The target is a helix-turn-helix type 11 domain-containing protein, with the sequence: MSKVNLEEQDNGRQNRILLDCFRKVLDERLTKKQKFIVEFLQVNRPDNITRLAKFLSQELDCSESCVWNNLNALKRCGLVVNGENRPVRLSDVCIVVFRGDSNG

The starting binder is an antibody Fv, with the sequence: VH: QVQLVQSGAEVKKPGASVKVSCKAFGYTFTKYSIHWVRQAPGQGLEWVGWISIKYGDPNYAQKFQGRVTMTRDTSISTAYMELSRLRSDDTAVYYCARHESPYGALDIWGQGTMVTVSS VL: DIQMTQSPSSVSASVGDRVTIACRASESISYFLNWYQQRPGKAPQLLIYAASKLQSGVPSRFSGSGSGTDFTLTINSLQPEDFATYYCQQFTQGSATFGGGTKLEIK

Modelled complex:
């Protein structure tokens, strides 16, 4: 019993270390606009791509083309995908990276 | 001097409509969005909705959907909120406030417009 | 619909005291939370944005913390001008919701 619990605790700790490392790499490599889009999609579930592009264009003070370029960059690196019921969402990997990230 | 200046107090009967204006000074009007927030006497703040000034696209609180219309006229740097089918519980001070991107913080507020709905 | 619950609804304190006001969201809002001060008869004023960032011109005795669902506003060494009502506000899902307010009164 205790040996199995220790291995499960070790795997959980190792996963948390990996996720923290990945989060730090993303934080360093993502542009300011890309970081905002990831943060925005953590708590927003847009259902209209046209309204999303306009919103982000205004909030990021850039063209809609700039918004789509940033969304596509996030798609290419696997952080953003098209959702089943929504035009854009965070990938499952991205959600897991940020799900247990509340420090408090 | 950045400021939002609202139209004067209104007294209305139930069933009427009211249109409140909010004129912006001292900043590029189309670069920011405008929210409308109301406060009934002795009560807290209640969000009514917001409008993207750049695009003219509004978003309304569900409670007001179907009764509120938010518009703007960029040629005179003015936003408008119209509330129809007024009821006595719509009596409140109505504020416009500027949306500070990107976190939806309301950094500049108008002075407020008292709307009184009474029989 | 995201519900914002503030506590306490009122607090009595003296000049020089430290006061902490809590705000809880019904679901995660990350750090998309802002704090306002409203003095009687005046429009609200922005104090804190993005949970913890101090608005320009706001005294450093004000601070904000939290993320996700639980947030606090702390006022260190209360001054006479700090006796007002305080509101939290979230902005996610293309909409805003205010907390019910916390009235800070002089003891």
């Amino acid at each position: 019993m205790s040996k199995v619990n220790l291995e499960e605790q070790d795997n959980g700790r190792q996963n948390r270390i990996l996720l923290d490392c990945f989060r730090k790499v993303l934080d360093e490599r993502l542009t300011k606009k890309q970081k905002f889009i990831v943060e925005f999609l953590q708590v927003n579930r847009p259902d209209n791509i046209t309204r999303l592009a306009k919103f982000l264009s205004q909030e990021l003070d850039c063209s809609e083309s700039c918004v789509w370029n940033n969304l596509n960059a996030l798609k290419r690196c696997g952080l953003v995908v098209n959702g089943e019921n929504r035009p854009v969402r965070l990938s499952d990997v991205c959600i897991v990276v940020f799900r247990g990230d509340s420090n408090g | 001097q950045v400021q939002l200046v609202q139209s004067g107090a209104e007294v209305k009967k139930p069933g009427a409509s009211v249109k409140v204006s909010c004129k912006a000074f001292g900043y590029t009007f189309t670069k920011y969005s405008i929210h409308w927030v109301r406060q009934a006497p002795g009560q807290g703040l209640e969000w009514v909705g917001w409008i993207s000034i750049k695009y003219g696209d509004p978003n309304y609180a569900q409670k007001f959907q179907g009764r509120v219309t938010m518009t703007r006229d960029t040629s005179i740097s003015t936003a408008y909120m119209e509330l129809s089918r007024l009821r006595s519980d719509d009596t409140a001070v109505y504020y416009c406030a500027r949306h500070e991107s990107p976190y939806g913080a309301l950094d500049i507020w108008g002075q407020g417009t008292m709307v009184t709905v009474s029989s | 619909d995201i519900q914002m619950t503030q506590s306490p609804s009122s607090v009595s304190a003296s000049v020089g005291d430290r006061v902490t006001i809590a705000c809880r969201a019904s679901e995660s809002i990350s750090y998309f939370l802002n704090w306002y001060q409203q003095r009687p008869g005046k429009a609200p004023q922005l104090l804190i944005y993005a949970a913890s960032k101090l608005q320009s011109g706001v005294p450093s005795r004000f601070s904000g913390s939290g993320s996700g669902t639980d947030f606090t506003l702390t006022i260190n060494s209360l001054q006479p001008e700090d006796f007002a009502t305080y509101y939290c506000q979230q902005f996610t899902q293309g909409s805003a919701t205010f907390g019910g307010g916390t009235k800070l009164e002089i003891k």

Residues are numbered sequentially along each chain, not by an antibody convention. All structures and binding outcomes here are computed, and none comes from an experiment.

The site is largely helical. On one side, the light chain meets target Phe36, Glu39, Phe40 and Val43 and the loop residues Asn44 and Arg45. On the other, the heavy chain makes hydrogen bonds to target Ser57, Gln58, Glu59 and Glu64. Both chains reach target Phe36 and Phe55. Each design is compared with its parent, the best design up to that point.

The binder with light-chain F91D is predicted to underperform the parent by a wide margin. In the parent, this CDR-L3 phenylalanine rests against target Phe55, whereas the aspartate design cannot be placed on the target with confidence. The likely cost is the exchange of an aromatic contact for a charge beside a nonpolar ring. Light-chain Phe91 stays.

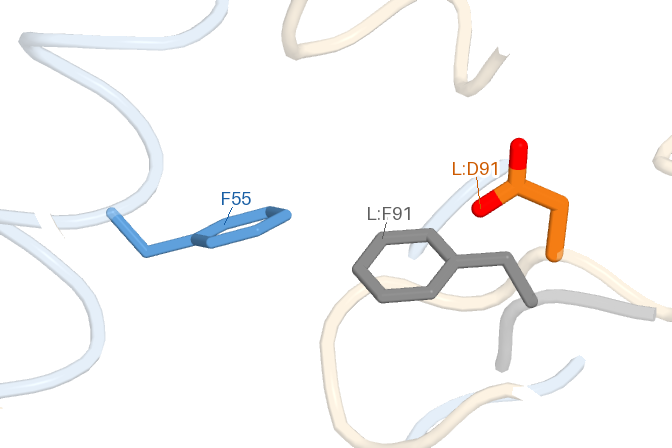
Light-chain F91D laid onto the parent's pose near target Phe55, with the old side chain gray, the new one orange and target residues blue. These views use one predicted model apiece and draw its polar contacts as dashes; the text goes by what most predictions agree on, which may be fewer bonds.

The predicted effect of heavy-chain Y55S on target engagement is about neutral. The CDR-H2 tyrosine lies against target Lys54 and hydrogen-bonds to target Glu64, while serine makes no lasting contact. The packing of light-chain Phe91 against target Phe55 also disappears. The contacts do not explain why these losses are tolerated, and the parent is retained.

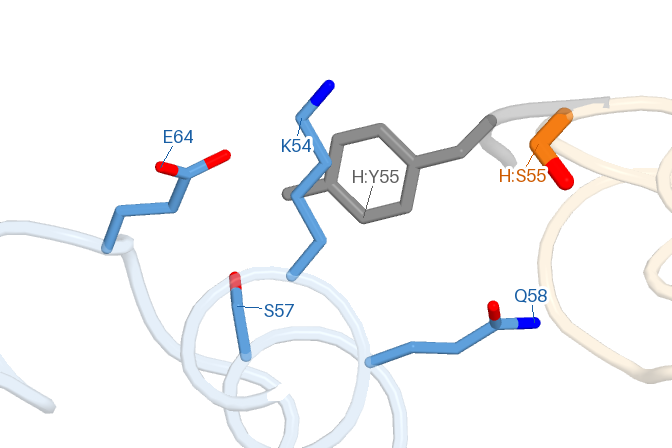
Heavy-chain Y55S with target Lys54, Ser57, Gln58 and Glu64.

With heavy-chain S33N, the modelled hold of the binder on the target tightens. Both serine and asparagine at this CDR-H1 position hydrogen-bond to target Gln58, so the partner is the same. The longer amide, which offers both a donor and an acceptor, may meet the glutamine at a better distance or angle. S33N is carried forward.

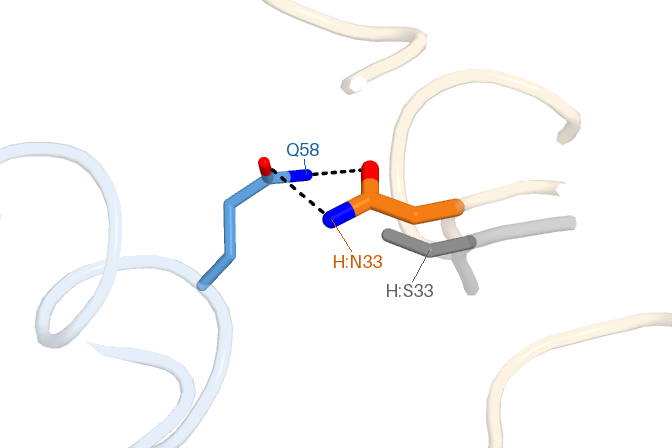
Heavy-chain S33N with target Gln58.

Heavy-chain P102T seems to hurt predicted binding. Threonine keeps the contact that this CDR-H3 proline makes with target Phe36. However, neighbouring heavy-chain Ser101 loses both its hydrogen bond and its packing with target Glu59, and light-chain Ser30 loses contact with target Val43. Proline restricts the backbone, so it may hold the loop in a shape that positions other residues. The substitution is dropped.

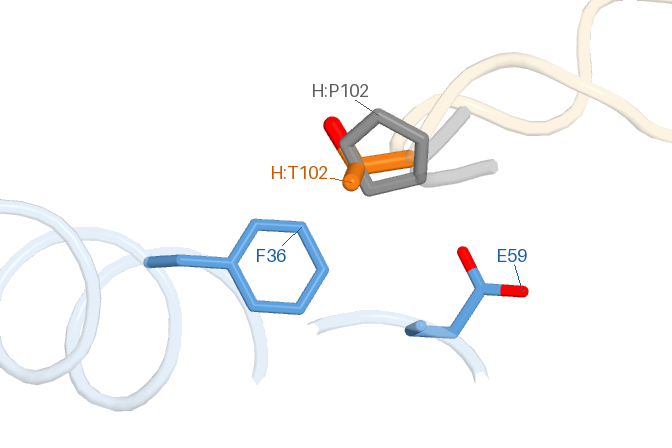
Heavy-chain P102T with target Phe36 and Glu59.

The design with light-chain F32L is expected to bind less well than the parent. The CDR-L1 phenylalanine sits against target Phe36, Glu39, Phe40 and Val43, whereas leucine only grazes Val43. Light-chain Ser30 also loses its packing against that valine, and a new salt bridge from heavy-chain Asp57 to target Lys54 does not make up the difference. Hydrophobicity alone appears insufficient at a patch that suits a broad, flat ring. The parent stands.

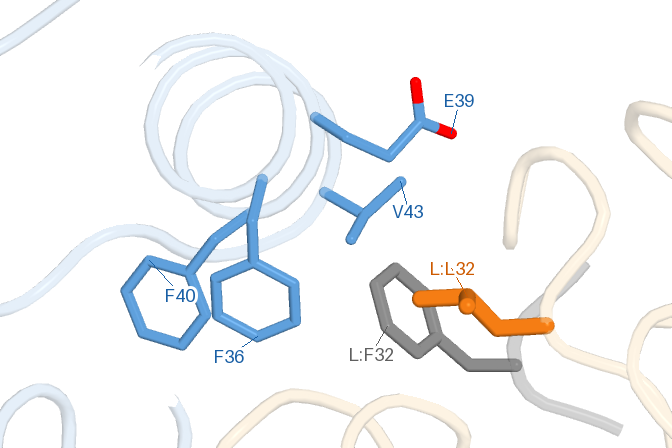
Light-chain F32L with target Phe36, Glu39, Phe40 and Val43.

The effect of light-chain F32T on computed target engagement is a large reduction. The parent's ring spans the patch from target Phe36 to Val43, but with threonine no reliable bound arrangement emerges. Threonine is smaller and more polar than leucine, which fits the inference that this position needs extensive nonpolar surface. Light-chain Phe32 is kept.

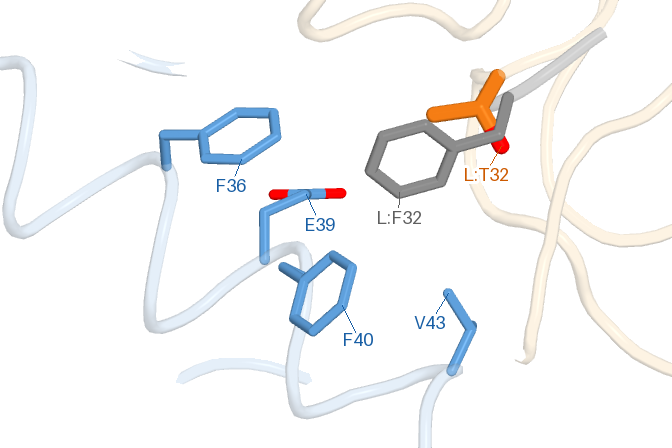
Light-chain F32T laid onto the parent's pose, with target Phe36, Glu39, Phe40 and Val43.

With light-chain T92L, the predicted hold on the target loosens sharply. The CDR-L3 threonine packs against target Val43, and the leucine design is too uncertain in its placement for contacts to be assigned. Although leucine is chemically a reasonable partner for valine, it may be too long for the space, or the loop may depend on threonine's branching and hydroxyl. The threonine remains.

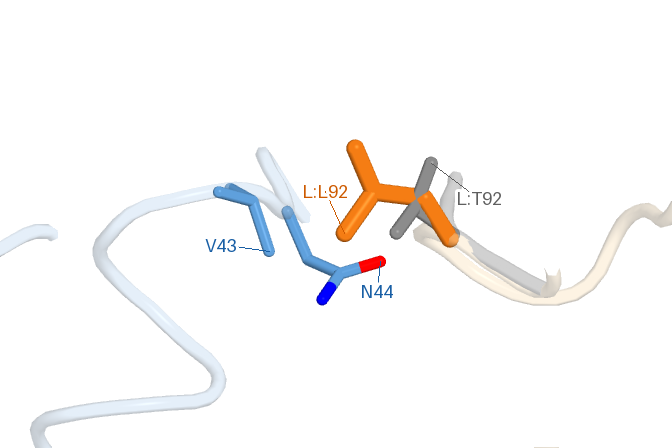
Light-chain T92L laid onto the parent's pose, with target Val43 and Asn44.

Heavy-chain N33D appears to hurt modelled binding severely. The parent's asparagine hydrogen-bonds to target Gln58, while the aspartate design has no dependable binding mode. The side chains are almost the same size, which points to chemistry as the cause. Unlike serine and asparagine, a charged aspartate side chain cannot donate a hydrogen bond, and it may be repelled by target Glu59, next to the glutamine. Heavy-chain Asn33 is retained.

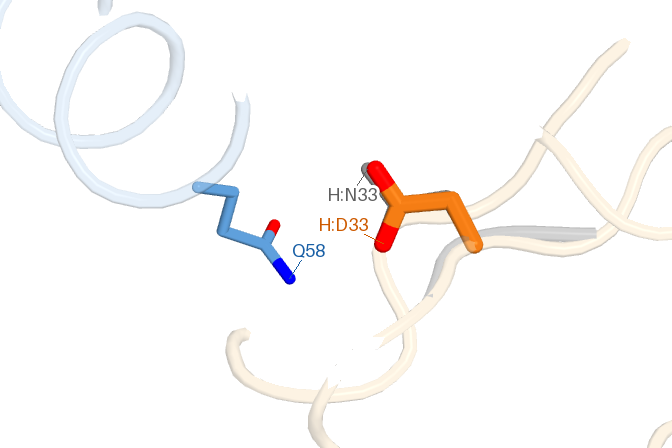
Heavy-chain N33D laid onto the parent's pose, with target Gln58.

The binder with light-chain Y31W roughly matches the parent in predicted binding. In this parent, the CDR-L1 tyrosine simply lies against target Glu39. Tryptophan keeps that contact, adds a hydrogen bond to the glutamate and reaches target Phe36. The added contacts bring no clear advantage, for reasons the structure leaves open, and the substitution is not adopted.

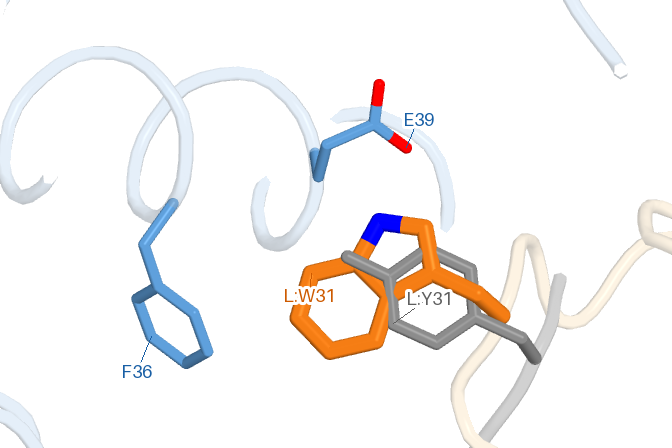
Light-chain Y31W with target Phe36 and Glu39.

Heavy-chain K31T reduces computed target engagement relative to the parent. Lysine and threonine at this CDR-H1 position each only brush target Gln58, so direct contacts explain little. Elsewhere, heavy-chain Ser101 loses its hydrogen bond to target Glu59. The lysine's positive charge may also help at a distance, since this side of the site is acidic. The lysine stays.

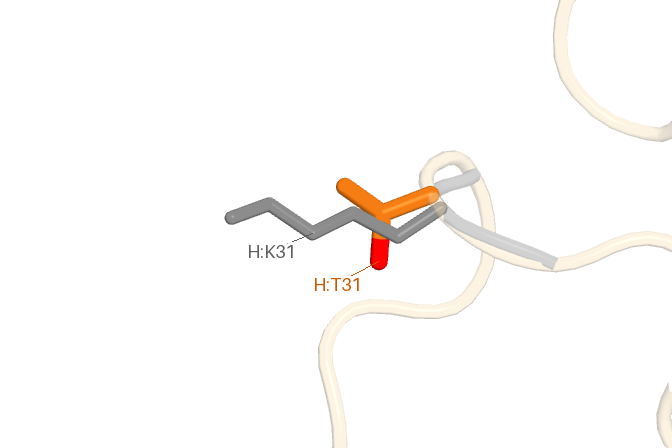
Heavy-chain K31T, with no target residue close enough to be drawn.

With light-chain S28D, the modelled hold on the target is essentially unchanged. The CDR-L1 serine makes only glancing contact with target Val43, and aspartate is similarly marginal against target Val43 and Arg99, forming no salt bridge. The position is probably too peripheral for this change to matter, and the parent is kept.

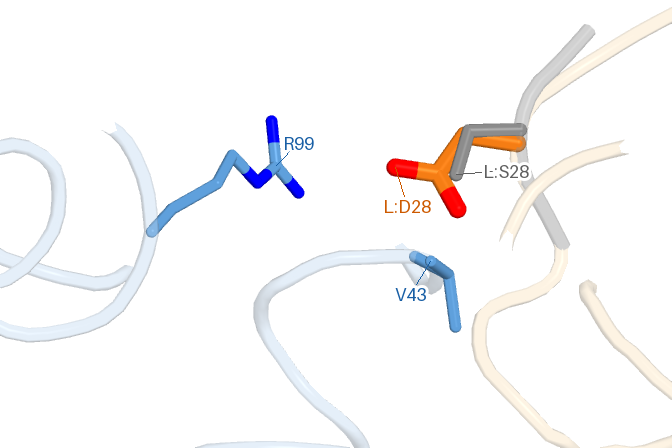
Light-chain S28D with target Val43 and Arg99.

Light-chain Y31R seems to help predicted binding. Where tyrosine packs against target Glu39, arginine forms a salt bridge with it, and heavy-chain Tyr103 and light-chain Ser30 gain packing against the same glutamate. Since tryptophan hydrogen-bonds to this residue without clear benefit, the complementary charge is the likely advantage, perhaps aided by the closer packing around it. Y31R joins heavy-chain S33N in the parent.

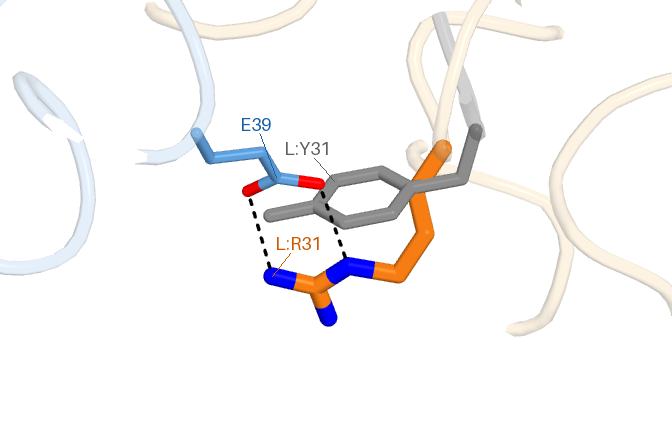
Light-chain Y31R with target Glu39.

The design with light-chain Q93N is predicted to bind about as well as the parent. The CDR-L3 glutamine packs against target Asn44, bonds to it through its own backbone, and hydrogen-bonds to the backbone of target Arg45. Asparagine preserves these interactions and adds a hydrogen bond to the backbone of target Val43. Either amide appears to suit this stretch of exposed main chain, and glutamine is retained.

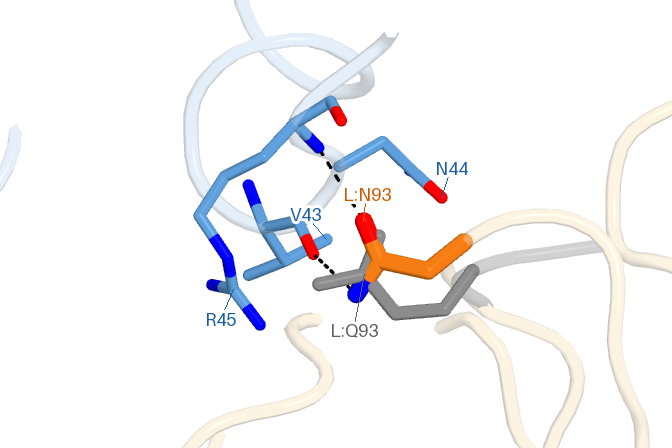
Light-chain Q93N with target Val43, Asn44 and Arg45.

The effect of light-chain Q93F is to reduce modelled target engagement. Phenylalanine keeps the backbone hydrogen bond to target Asn44 and packs against target Phe40, Asn44, Arg51 and Phe55, while the backbone of heavy-chain Thr30 gains a bond to target Gln58. However, the bond to the target Arg45 backbone is gone, and light-chain Ser30 and Thr92 both lose their packing against target Val43. The ring may win its contacts at the expense of the surrounding fit. It is not carried forward.

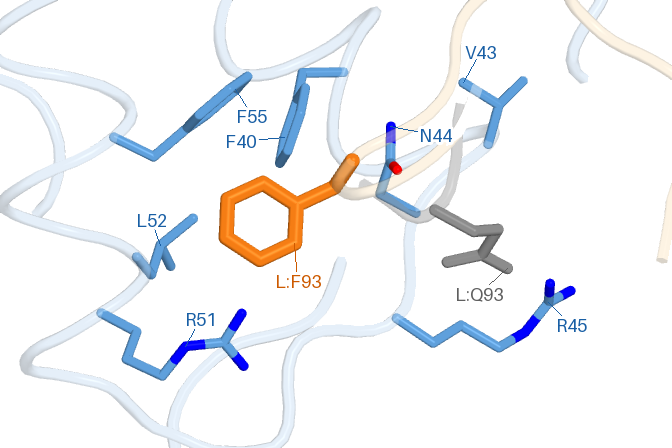
Light-chain Q93F with target Phe40, Val43, Asn44, Arg45, Arg51, Leu52 and Phe55.

With heavy-chain P102Y, the computed hold on the target loosens greatly. Tyrosine retains the proline's contact with target Phe36 and also reaches target Leu60, so the contacts alone do not account for the loss. Together with the threonine result, this suggests that CDR-H3 depends on proline's compact, constrained ring, and that added bulk makes matters worse. Heavy-chain Pro102 remains.

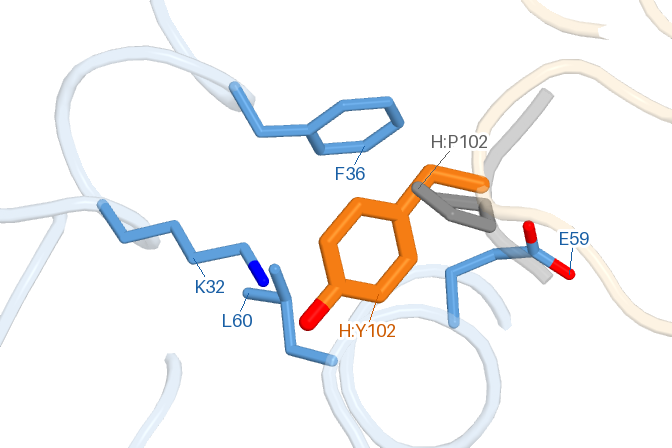
Heavy-chain P102Y with target Lys32, Phe36, Glu59 and Leu60.

Heavy-chain K54A appears to hurt predicted binding. In this parent the CDR-H2 lysine only skims target Gln58, as does alanine, but the substitution removes the hydrogen bond from nearby heavy-chain Ser52 to that glutamine. The cost may therefore be indirect, through a shift in the loop or the loss of positive charge near an acidic surface. The parent is unchanged.

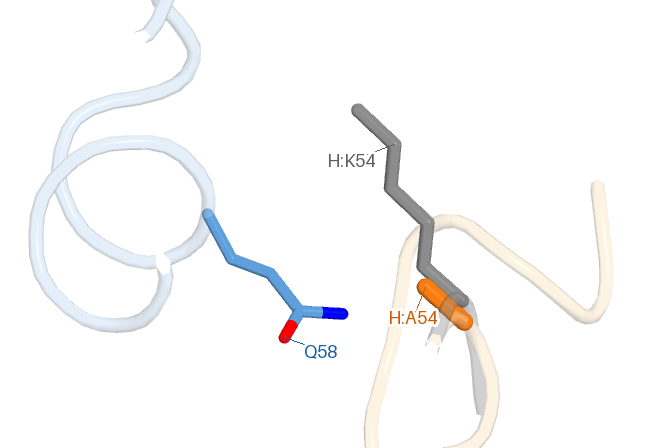
Heavy-chain K54A with target Gln58.

The binder with heavy-chain S101P is predicted to outbind the parent. In this parent the CDR-H3 serine packs against target Glu59 without the hydrogen bond seen in the starting design, and proline packs against the same residue. Losing the hydroxyl thus probably costs little, while a proline beside heavy-chain Pro102 may stiffen the loop in its bound shape. S101P is kept.

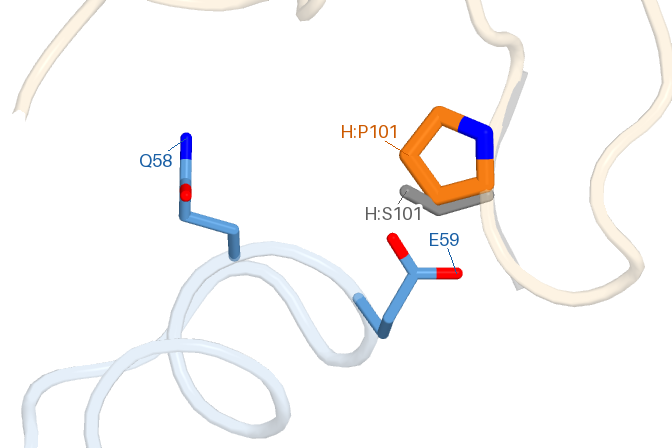
Heavy-chain S101P with target Gln58 and Glu59.

The best design overall combines heavy-chain S33N/S101P with light-chain Y31R. It is predicted to bind far better than the starting design, and its interface is modelled with confidence.

Its sequence is: VH: QVQLVQSGAEVKKPGASVKVSCKAFGYTFTKYNIHWVRQAPGQGLEWVGWISIKYGDPNYAQKFQGRVTMTRDTSISTAYMELSRLRSDDTAVYYCARHEPPYGALDIWGQGTMVTVSS VL: DIQMTQSPSSVSASVGDRVTIACRASESISRFLNWYQQRPGKAPQLLIYAASKLQSGVPSRFSGSGSGTDFTLTINSLQPEDFATYYCQQFTQGSATFGGGTKLEIK

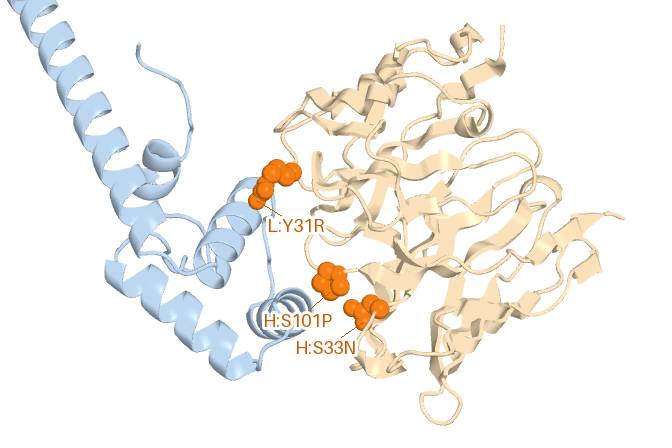
The whole final complex, with the target pale blue, the binder pale orange, and the side chains of heavy-chain S33N/S101P and light-chain Y31R as orange spheres.

Against this target, the predictions favor aromatic side chains over the nonpolar part of the site. Light-chain Phe32 covers target Phe36, Phe40 and Val43, and light-chain Phe91 and heavy-chain Trp50 meet target Phe55. Beside them, a compact threonine at light-chain position 92 suits target Val43, and an amide at light-chain position 93 suits the target loop at Asn44 and Arg45. Prolines are preferred at heavy-chain positions 101 and 102, against target Glu59 and Phe36.

Around this core, the predictions favor complementary charges and hydrogen bonds. Light-chain Arg31 pairs with target Glu39, supported by light-chain Ser30 and heavy-chain Tyr103. Heavy-chain Asn33 and Ser52 bond to target Gln58, and heavy-chain His99 to target Glu59. Lysine is preferred over the replacements tried at heavy-chain positions 31 and 54. In the final model, heavy-chain Lys31 forms a salt bridge with target Asp61, as does light-chain Glu27 with target Arg45. Heavy-chain position 55 and light-chain position 28 tolerate the changes tried there.

The predictions disfavor aspartate at light-chain position 91 or heavy-chain position 33, smaller side chains in place of light-chain Phe32, bulkier hydrophobic ones at light-chain positions 92 and 93, and replacement of heavy-chain Pro102. Extra contacts from a larger side chain are not enough to improve predicted binding here, where matching charge and preserving loop shape appear to count for more.